Designing a minibinder for Lamin-C

The target is the LTD domain of Lamin-C from Drosophila melanogaster.

Target sequence: SEYSVNAAAKGDLEIIEADVEGRFIKLHNKGTEEINLTGWQLTRIAGDEELAFKFSRGSKVLGGASVTIWSVDAGTAHDPPNNLVMKKKWPVANSMRSVLANADKEDVASYDRVR

Starting binder sequence: MAEKLKLTEKEKKILKFYLKAYEKVFGDDPELRRLKKGQVPSRPPVSLKAYKYMRRLRKRGEVPVTEEEQLKFSQKLDKLAERVRRERRRR

The predicted pose of the binder on its target:
Amino acid sequence: SEYSVNAAAKGDLEIIEADVEGRFIKLHNKGTEEINLTGWQLTRIAGDEELAFKFSRGSKVLGGASVTIWSVDAGTAHDPPNNLVMKKKWPVANSMRSVLANADKEDVASYDRVR
Amino acid sequence: MAEKLKLTEKEKKILKFYLKAYEKVFGDDPELRRLKKGQVPSRPPVSLKAYKYMRRLRKRGEVPVTEEEQLKFSQKLDKLAERVRRERRRR
């Protein structure tokens, strides 16, 4: 089957990878300034399932750096600020949409995979 | 500067339902008005809430557009908006 991937962002923080097997979602700060992630939310919709991950107080991503949000079963150590492990698994389906919202609940980045 | 969208007949249909969803969720805003005029948006029109509203309509049979078609249209708008944004930065 044929598929397409699209990422879009309003600012410097982008979703650059959303693993099709649901092991992780990776954000990258393409700017030079640190971004405070406190209160931001990353949501993935896959089929009829939805999971939201809320960034805890103190979460951040430095300019030029990435932060990866790992599923519970990915086997990765929780190592803030760049590697965050959540207690659930990212849902998977043939078509998937990941959306990042800032602390003001504005959607600012997306990453879509469709068949 | 206000580039016009060049859409197929199917894409015009998708835009009609997308605008309805966007307006229902966000009300009137500048990007909605730009799209209603058939103009390329100035920023990628990212919206989880509008996407979920459209999903609900599709499940009820009220929108004759597949999820794949909707997402591909959204990708087209995002790419066009990003191109316009890059061109403005060079000025």
């Amino acid at each position: 089957s044929e598929y397409s991937v699209n990422a879009a962002a309003k600012g410097d923080l982008e979703i650059i990878e959303a693993d099709v097997e649901g092991r992780f979602i990776k954000l990258h700060n393409k700017g030079t300034e640190e971004i405070n992630l406190t209160g931001w939310q990353l949501t993935r919709i896959a089929g009829d399932e939805e999971l939201a991950f809320k960034f805890s107080r103190g979460s951040k991503v430095l300019g030029g750096a990435s932060v990866t949000i790992w599923s519970v079963d990915a086997g990765t150590a929780h190592d803030p600020p760049n590697n965050l492990v959540m207690k659930k698994k990212w849902p998977v389906a043939n078509s998937m949409r990941s959306v990042l919202a800032n602390a003001d609940k504005e959607d600012v980045a997306s990453y879509d995979r469709v068949r | 500067m206000a580039e016009k969208l060049k859409l197929t007949e199917k894409e015009k249909k998708i835009l009609k339902f997308y605008l309805k969803a966007y307006e229902k969720v966000f009300g009137d805003d500048p990007e909605l008005r730009r799209l209603k005029k058939g103009q390329v948006p100035s920023r990628p029109p990212v919206s989880l809430k509008a996407y979920k509203y459209m999903r609900r309509l599709r499940k009820r049979g009220e929108v004759p557009v597949t999820e794949e078609e909707q997402l591909k249209f959204s990708q087209k708008l995002d790419k066009l908006a990003e191109r316009v944004r890059r061109e403005r930065r060079r000025r």

All structures and binding effects here are computed predictions, not measurements.

Suppose the starting binder carried R55Y in helix 3. Would it bind more poorly? No, slightly better, by prediction. Binder R55 lies against target I45 and hydrogen-bonds to the backbone of G47. The tyrosine instead rests on G47 and hydrogen-bonds to D48, so a ring with a polar tip appears to suit this target loop. Binder Y51 also gains a hydrogen bond to target S95. This candidate becomes the incumbent, the best design so far.

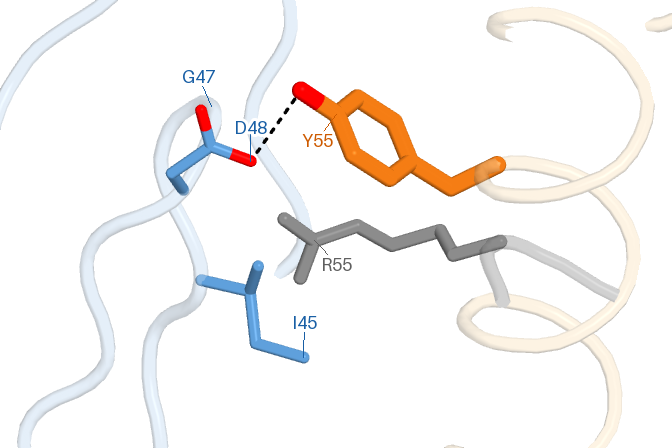
R55Y near target I45, G47 and D48, with the old side chain gray, the new one orange and target residues blue. These views use one predicted model apiece and draw its polar contacts as dashes; some don't hold up in repeat predictions, and the text doesn't count them.

Is there any binding benefit from D78Y with R85D in helix 4? None: the pair is a predicted liability and is dropped. In the incumbent, D78 hydrogen-bonds to target N6 and touches A8, while binder R85 bonds to the backbone of target A9. The candidate cannot be placed reliably. Aspartate cannot donate hydrogen bonds as arginine does, and tyrosine may crowd the strand, but neither mutation is isolated.

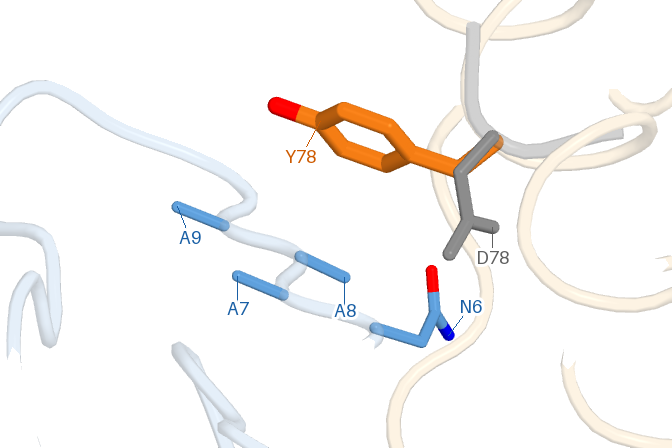
D78Y beside target N6, A7, A8 and A9.

Does Y55S cost anything in binding? Yes, predicted binding falls, and Y55 stays. No dependable binding arrangement emerges, but serine is probably too short to reach the target loop at G47 and D48, which both tyrosine and arginine engage.

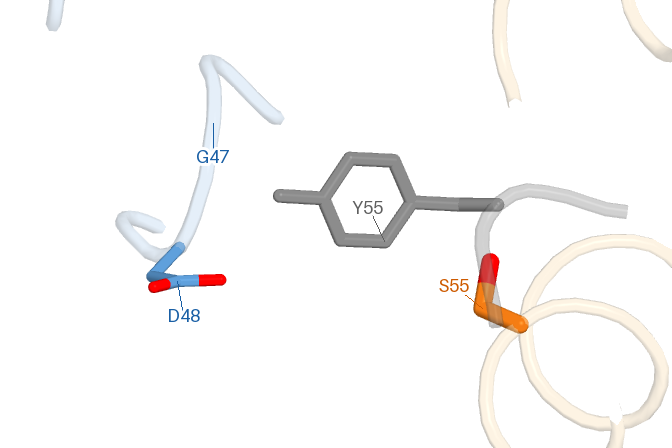
Y55S with target G47 and D48.

Suppose helix 4 carried Q75E. Would binding suffer? Yes, it is expected to, so the incumbent stands. Binder Q75 hydrogen-bonds to the backbone of target V5 and leans on N6. With glutamate, the binder's placement is uncertain. Trading a neutral amide for a charge may be costly against this strand.

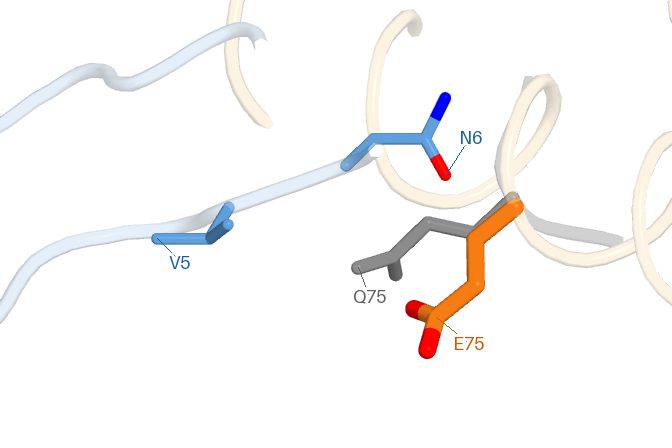
Q75E with target V5 and N6.

Does E67M in helix 4 bring any benefit? No, it harms computed binding and is set aside. Binder E67 hydrogen-bonds to target S95 and touches V114. Methionine would give up that polar bond, a possible cause, though the new complex is too uncertain to confirm it.

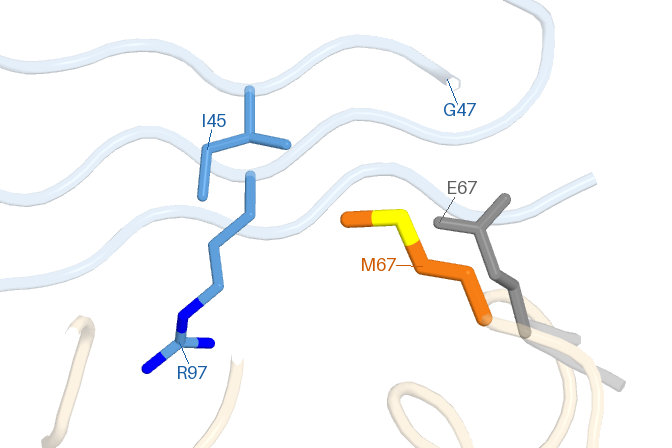
E67M, with the old binder overlaid on the new pose, near target I45, G47 and R97.

Is there a cost to combining V46S, L48F, K52A and Q75E? Yes, modelled binding weakens, and none is kept. In the incumbent, loop residue V46 nestles among target A8, K10 and D107 to S110. In binder helix 3, L48 covers target T43, I45 and V99, and binder K52 forms a salt bridge with target E50. The candidate has no trustworthy fit. Q75E is already unfavorable alone, so the other mutations' shares are unknown.

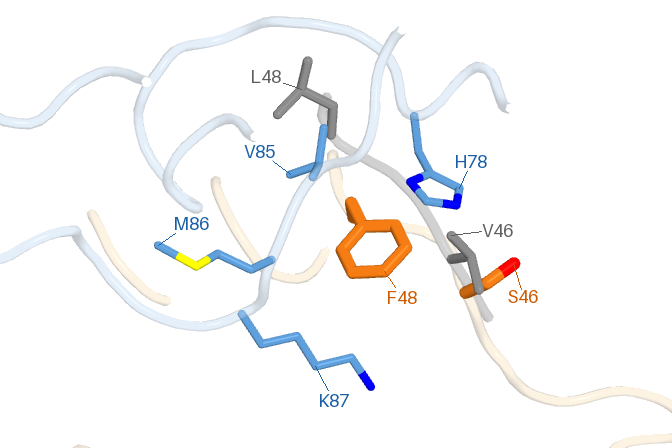
L48F and V46S, with the old binder overlaid on the new pose, near target H78, V85, M86 and K87.

Suppose D78E were present. Would this be a poorer binder? No, it is predicted to be about as good, and the incumbent stays. The longer acid still touches target A8 but loses the hydrogen bond to N6, suggesting that this bond is dispensable.

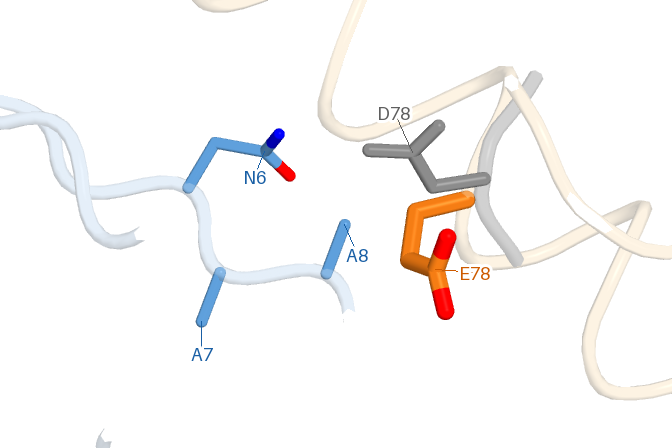
D78E beside target N6, A7 and A8.

Is anything gained from V46S with Q75R? No, the pair lowers predicted binding and is discarded. Where this candidate sits is unclear. Serine offers less nonpolar surface than valine to target A8 and A109, and arginine may fit poorly where glutamine meets target V5 and N6. Either could be responsible.

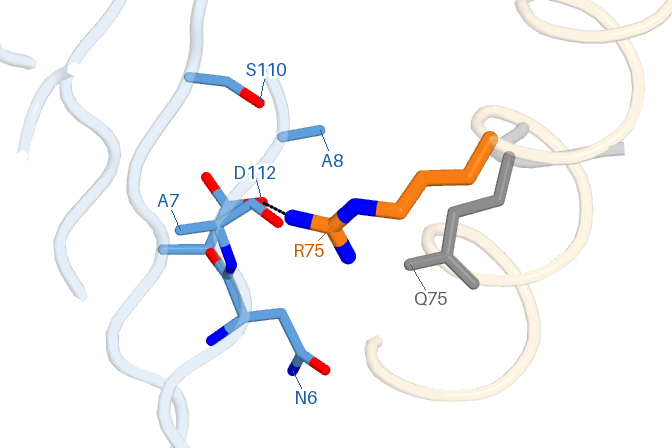
Q75R, with the old binder overlaid on the new pose, near target N6, A7, A8, S110 and D112.

Do S47H in the loop and Y51L in helix 3 cost any binding? Yes, a loss is predicted, and the incumbent remains. Binder S47 makes a backbone hydrogen bond to target R97, while binder Y51 lies against target I45 and R97 and bonds to S95. Leucine lacks tyrosine's reach and hydroxyl, which may matter, but paired mutations and an unreliable structure leave the cause open.

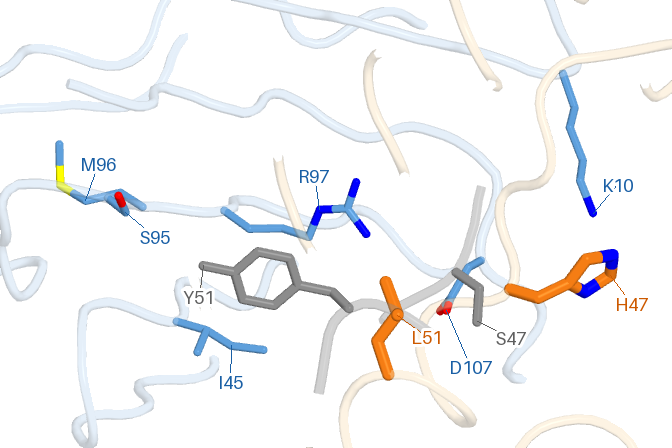
Y51L and S47H with target K10, I45, S95, M96, R97 and D107.

Suppose V46L, K52R, Y55R and Q75M came together. Would the binder be poorer? No, it is predicted to be better, and all four are carried forward. Binder L46 fills much the same site as valine, adding target A9 and leaving S110. Binder R52 keeps the salt bridge to target E50 but leaves I45, while the restored binder R55 engages both.

Binder M75 trades glutamine's hydrogen bond for a broader fit across target S4, V5, N6, D112 and V114. A flexible, uncharged chain plausibly suits these strands, though no single mutation can take the credit.

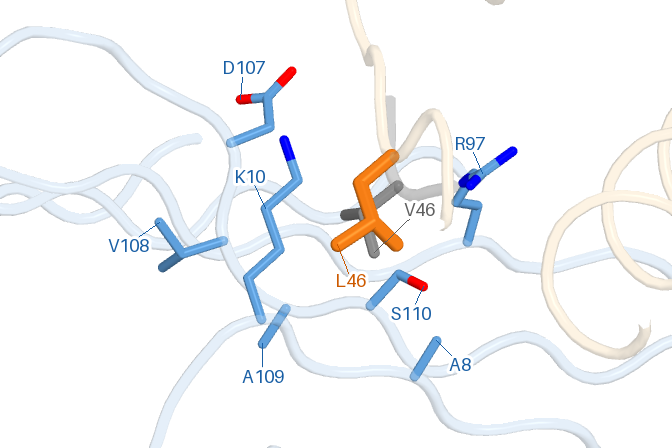
V46L among target A8, K10, R97 and D107 to S110.

Is there any benefit from K49E in helix 3? Yes, a predicted one, and it joins the incumbent. Both side chains only graze target D107, so local contacts do not explain the gain. Elsewhere, binder R55 recovers its hydrogen bond to the backbone of target G47.

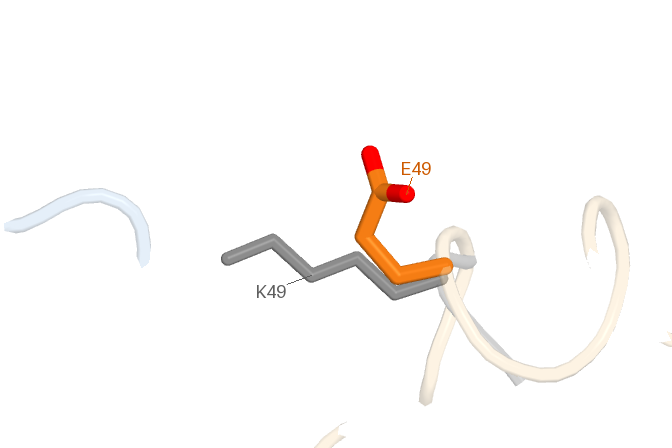
K49E, with no target residue close enough to draw.

Do F26A in helix 1 and P45M in the loop carry a cost? No, computed binding improves, and both are kept. Binder position 26 makes no lasting target contact before or after. Neither does P45, and its replacement merely brushes target R97. Binder R55 loses its salt bridge to target E50. These contacts leave the improvement unexplained.

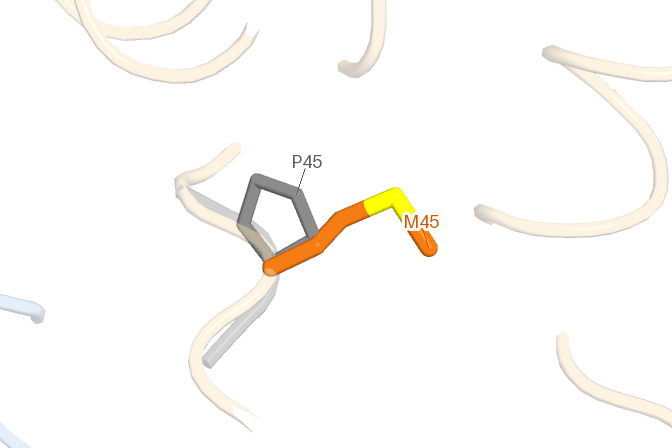
P45M, with no target residue near enough to show.

Suppose helix 2 carried R33E. Would binding weaken? No, it is expected to stay about level, and the incumbent is retained. Neither side chain holds a contact with the target, which may be why the charge reversal matters little despite some shifts elsewhere.

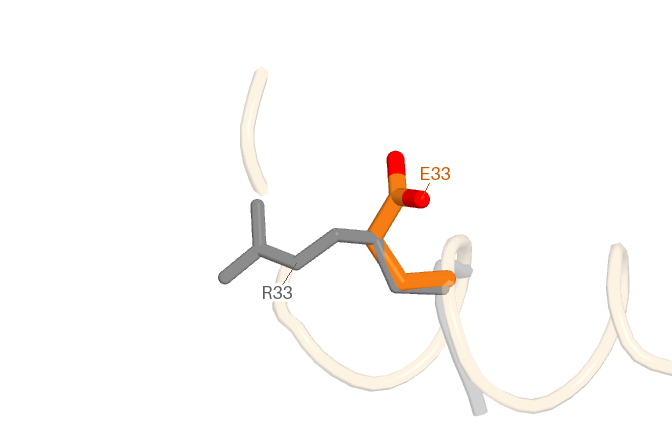
R33E, with no target residue within drawing range.

Does L71A in helix 4 offer any benefit? None: it is a large predicted liability, and L71 stays. The leucine spans target D112 and V114, whereas alanine reaches only V114. Farther off, binder L46 loses target A109, and binder R55 loses target I45 and G47 while regaining E50. Leucine's bulk may therefore help seat the whole binder.

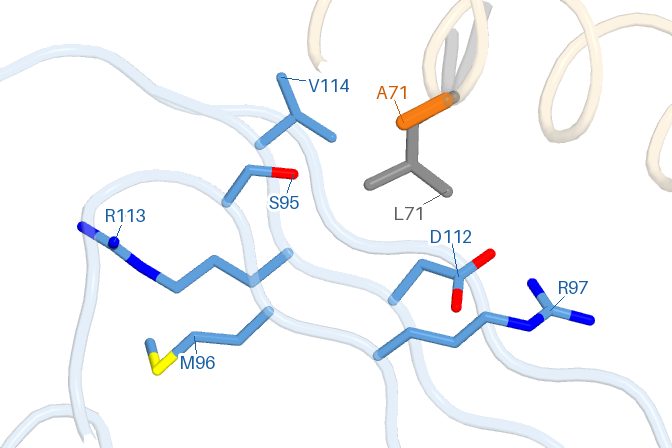
L71A facing target S95 to R97 and D112 to V114.

Does D78N cost anything? No, it gains predicted binding and enters the incumbent. By now binder D78 touches target A8 and forms a salt bridge with R97, but also sits near the target's negative D112. Asparagine only skims target N6, A8, R97 and S110, and binder L71 gains target M96. Relief of repulsion may outweigh the lost bridge, consistent with the earlier D78E keeping the charge and gaining nothing.

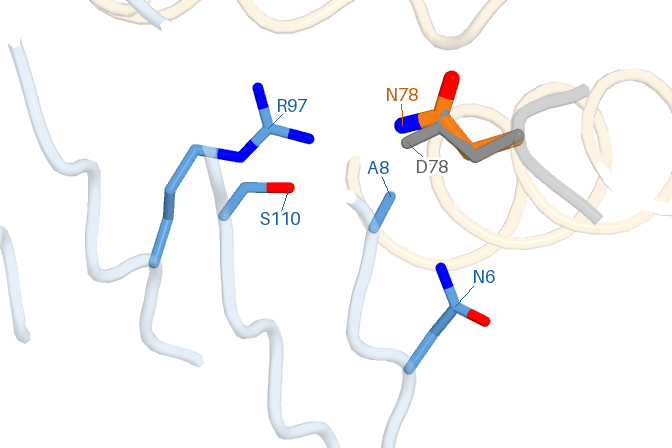
D78N with target N6, A8, R97 and S110.

Suppose helix 3 carried K59Y. Would the binder be worse off? No, modelled binding is about the same, so K59 stays. Lysine scarcely reaches target D48, while tyrosine hydrogen-bonds to it. That bond may be offset by binder R43 approaching the like-charged target K10.

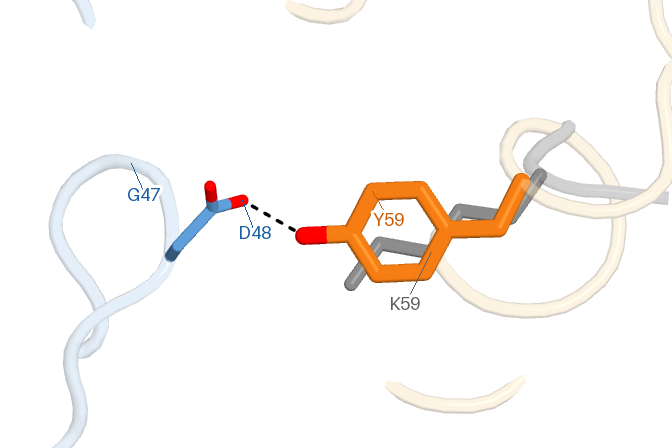
K59Y near target G47 and D48.

Is there any benefit from L48H? None: predicted binding drops sharply, and L48 stays. Histidine keeps leucine's contacts with target T43, I45 and V99 and the backbone bond to D107, and even adds a hydrogen bond to target E50. The contacts alone do not explain the drop, but burying a polar ring on this largely nonpolar patch is a likely penalty.

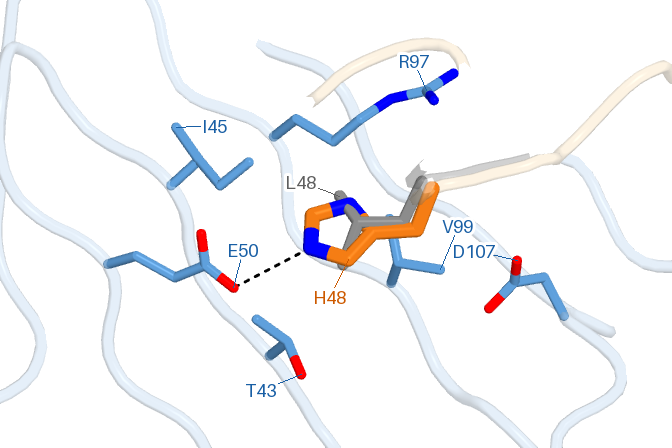
L48H among target T43, I45, E50, R97, V99 and D107.

The best design overall is the incumbent formed by adding D78N. It carries F26A, P45M, V46L, K49E, K52R, Q75M and D78N, with position 55 back to arginine. It is predicted to bind far better than the start, through a confidently modelled interface.

Final binder sequence: MAEKLKLTEKEKKILKFYLKAYEKVAGDDPELRRLKKGQVPSRPMLSLEAYRYMRRLRKRGEVPVTEEEQLKFSMKLNKLAERVRRERRRR

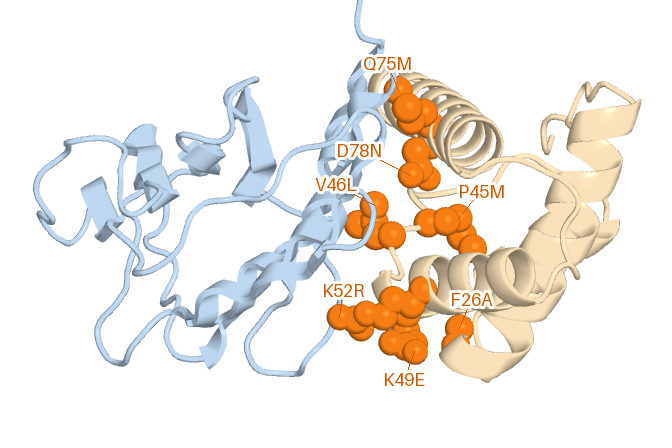
The final complex, with the target pale blue, the binder pale orange and side chains that differ from the start as orange spheres.

The predictions favor nonpolar side chains against this target's strands. The clearest cases are binder L48, on target T43, I45 and V99, and binder L71, on target S95, M96 and D112. Binder L46 and M75 extend that coverage, although they were adopted only within a group of mutations. Around them, the favored design sets Y51 against target I45 and R97 and uses arginines at 52, 55 and 85 to reach target E50 and the backbones of G47 and A9, respectively. Tyrosine also serves at 55, and a neutral amide is preferred to an acid at 78, near target D112.

The predictions argue against histidine at binder position 48, glutamate at 75, methionine at 67, and small side chains at 55 or 71. They also suggest that an added hydrogen bond is not worth placing a polar ring on the target's nonpolar patch.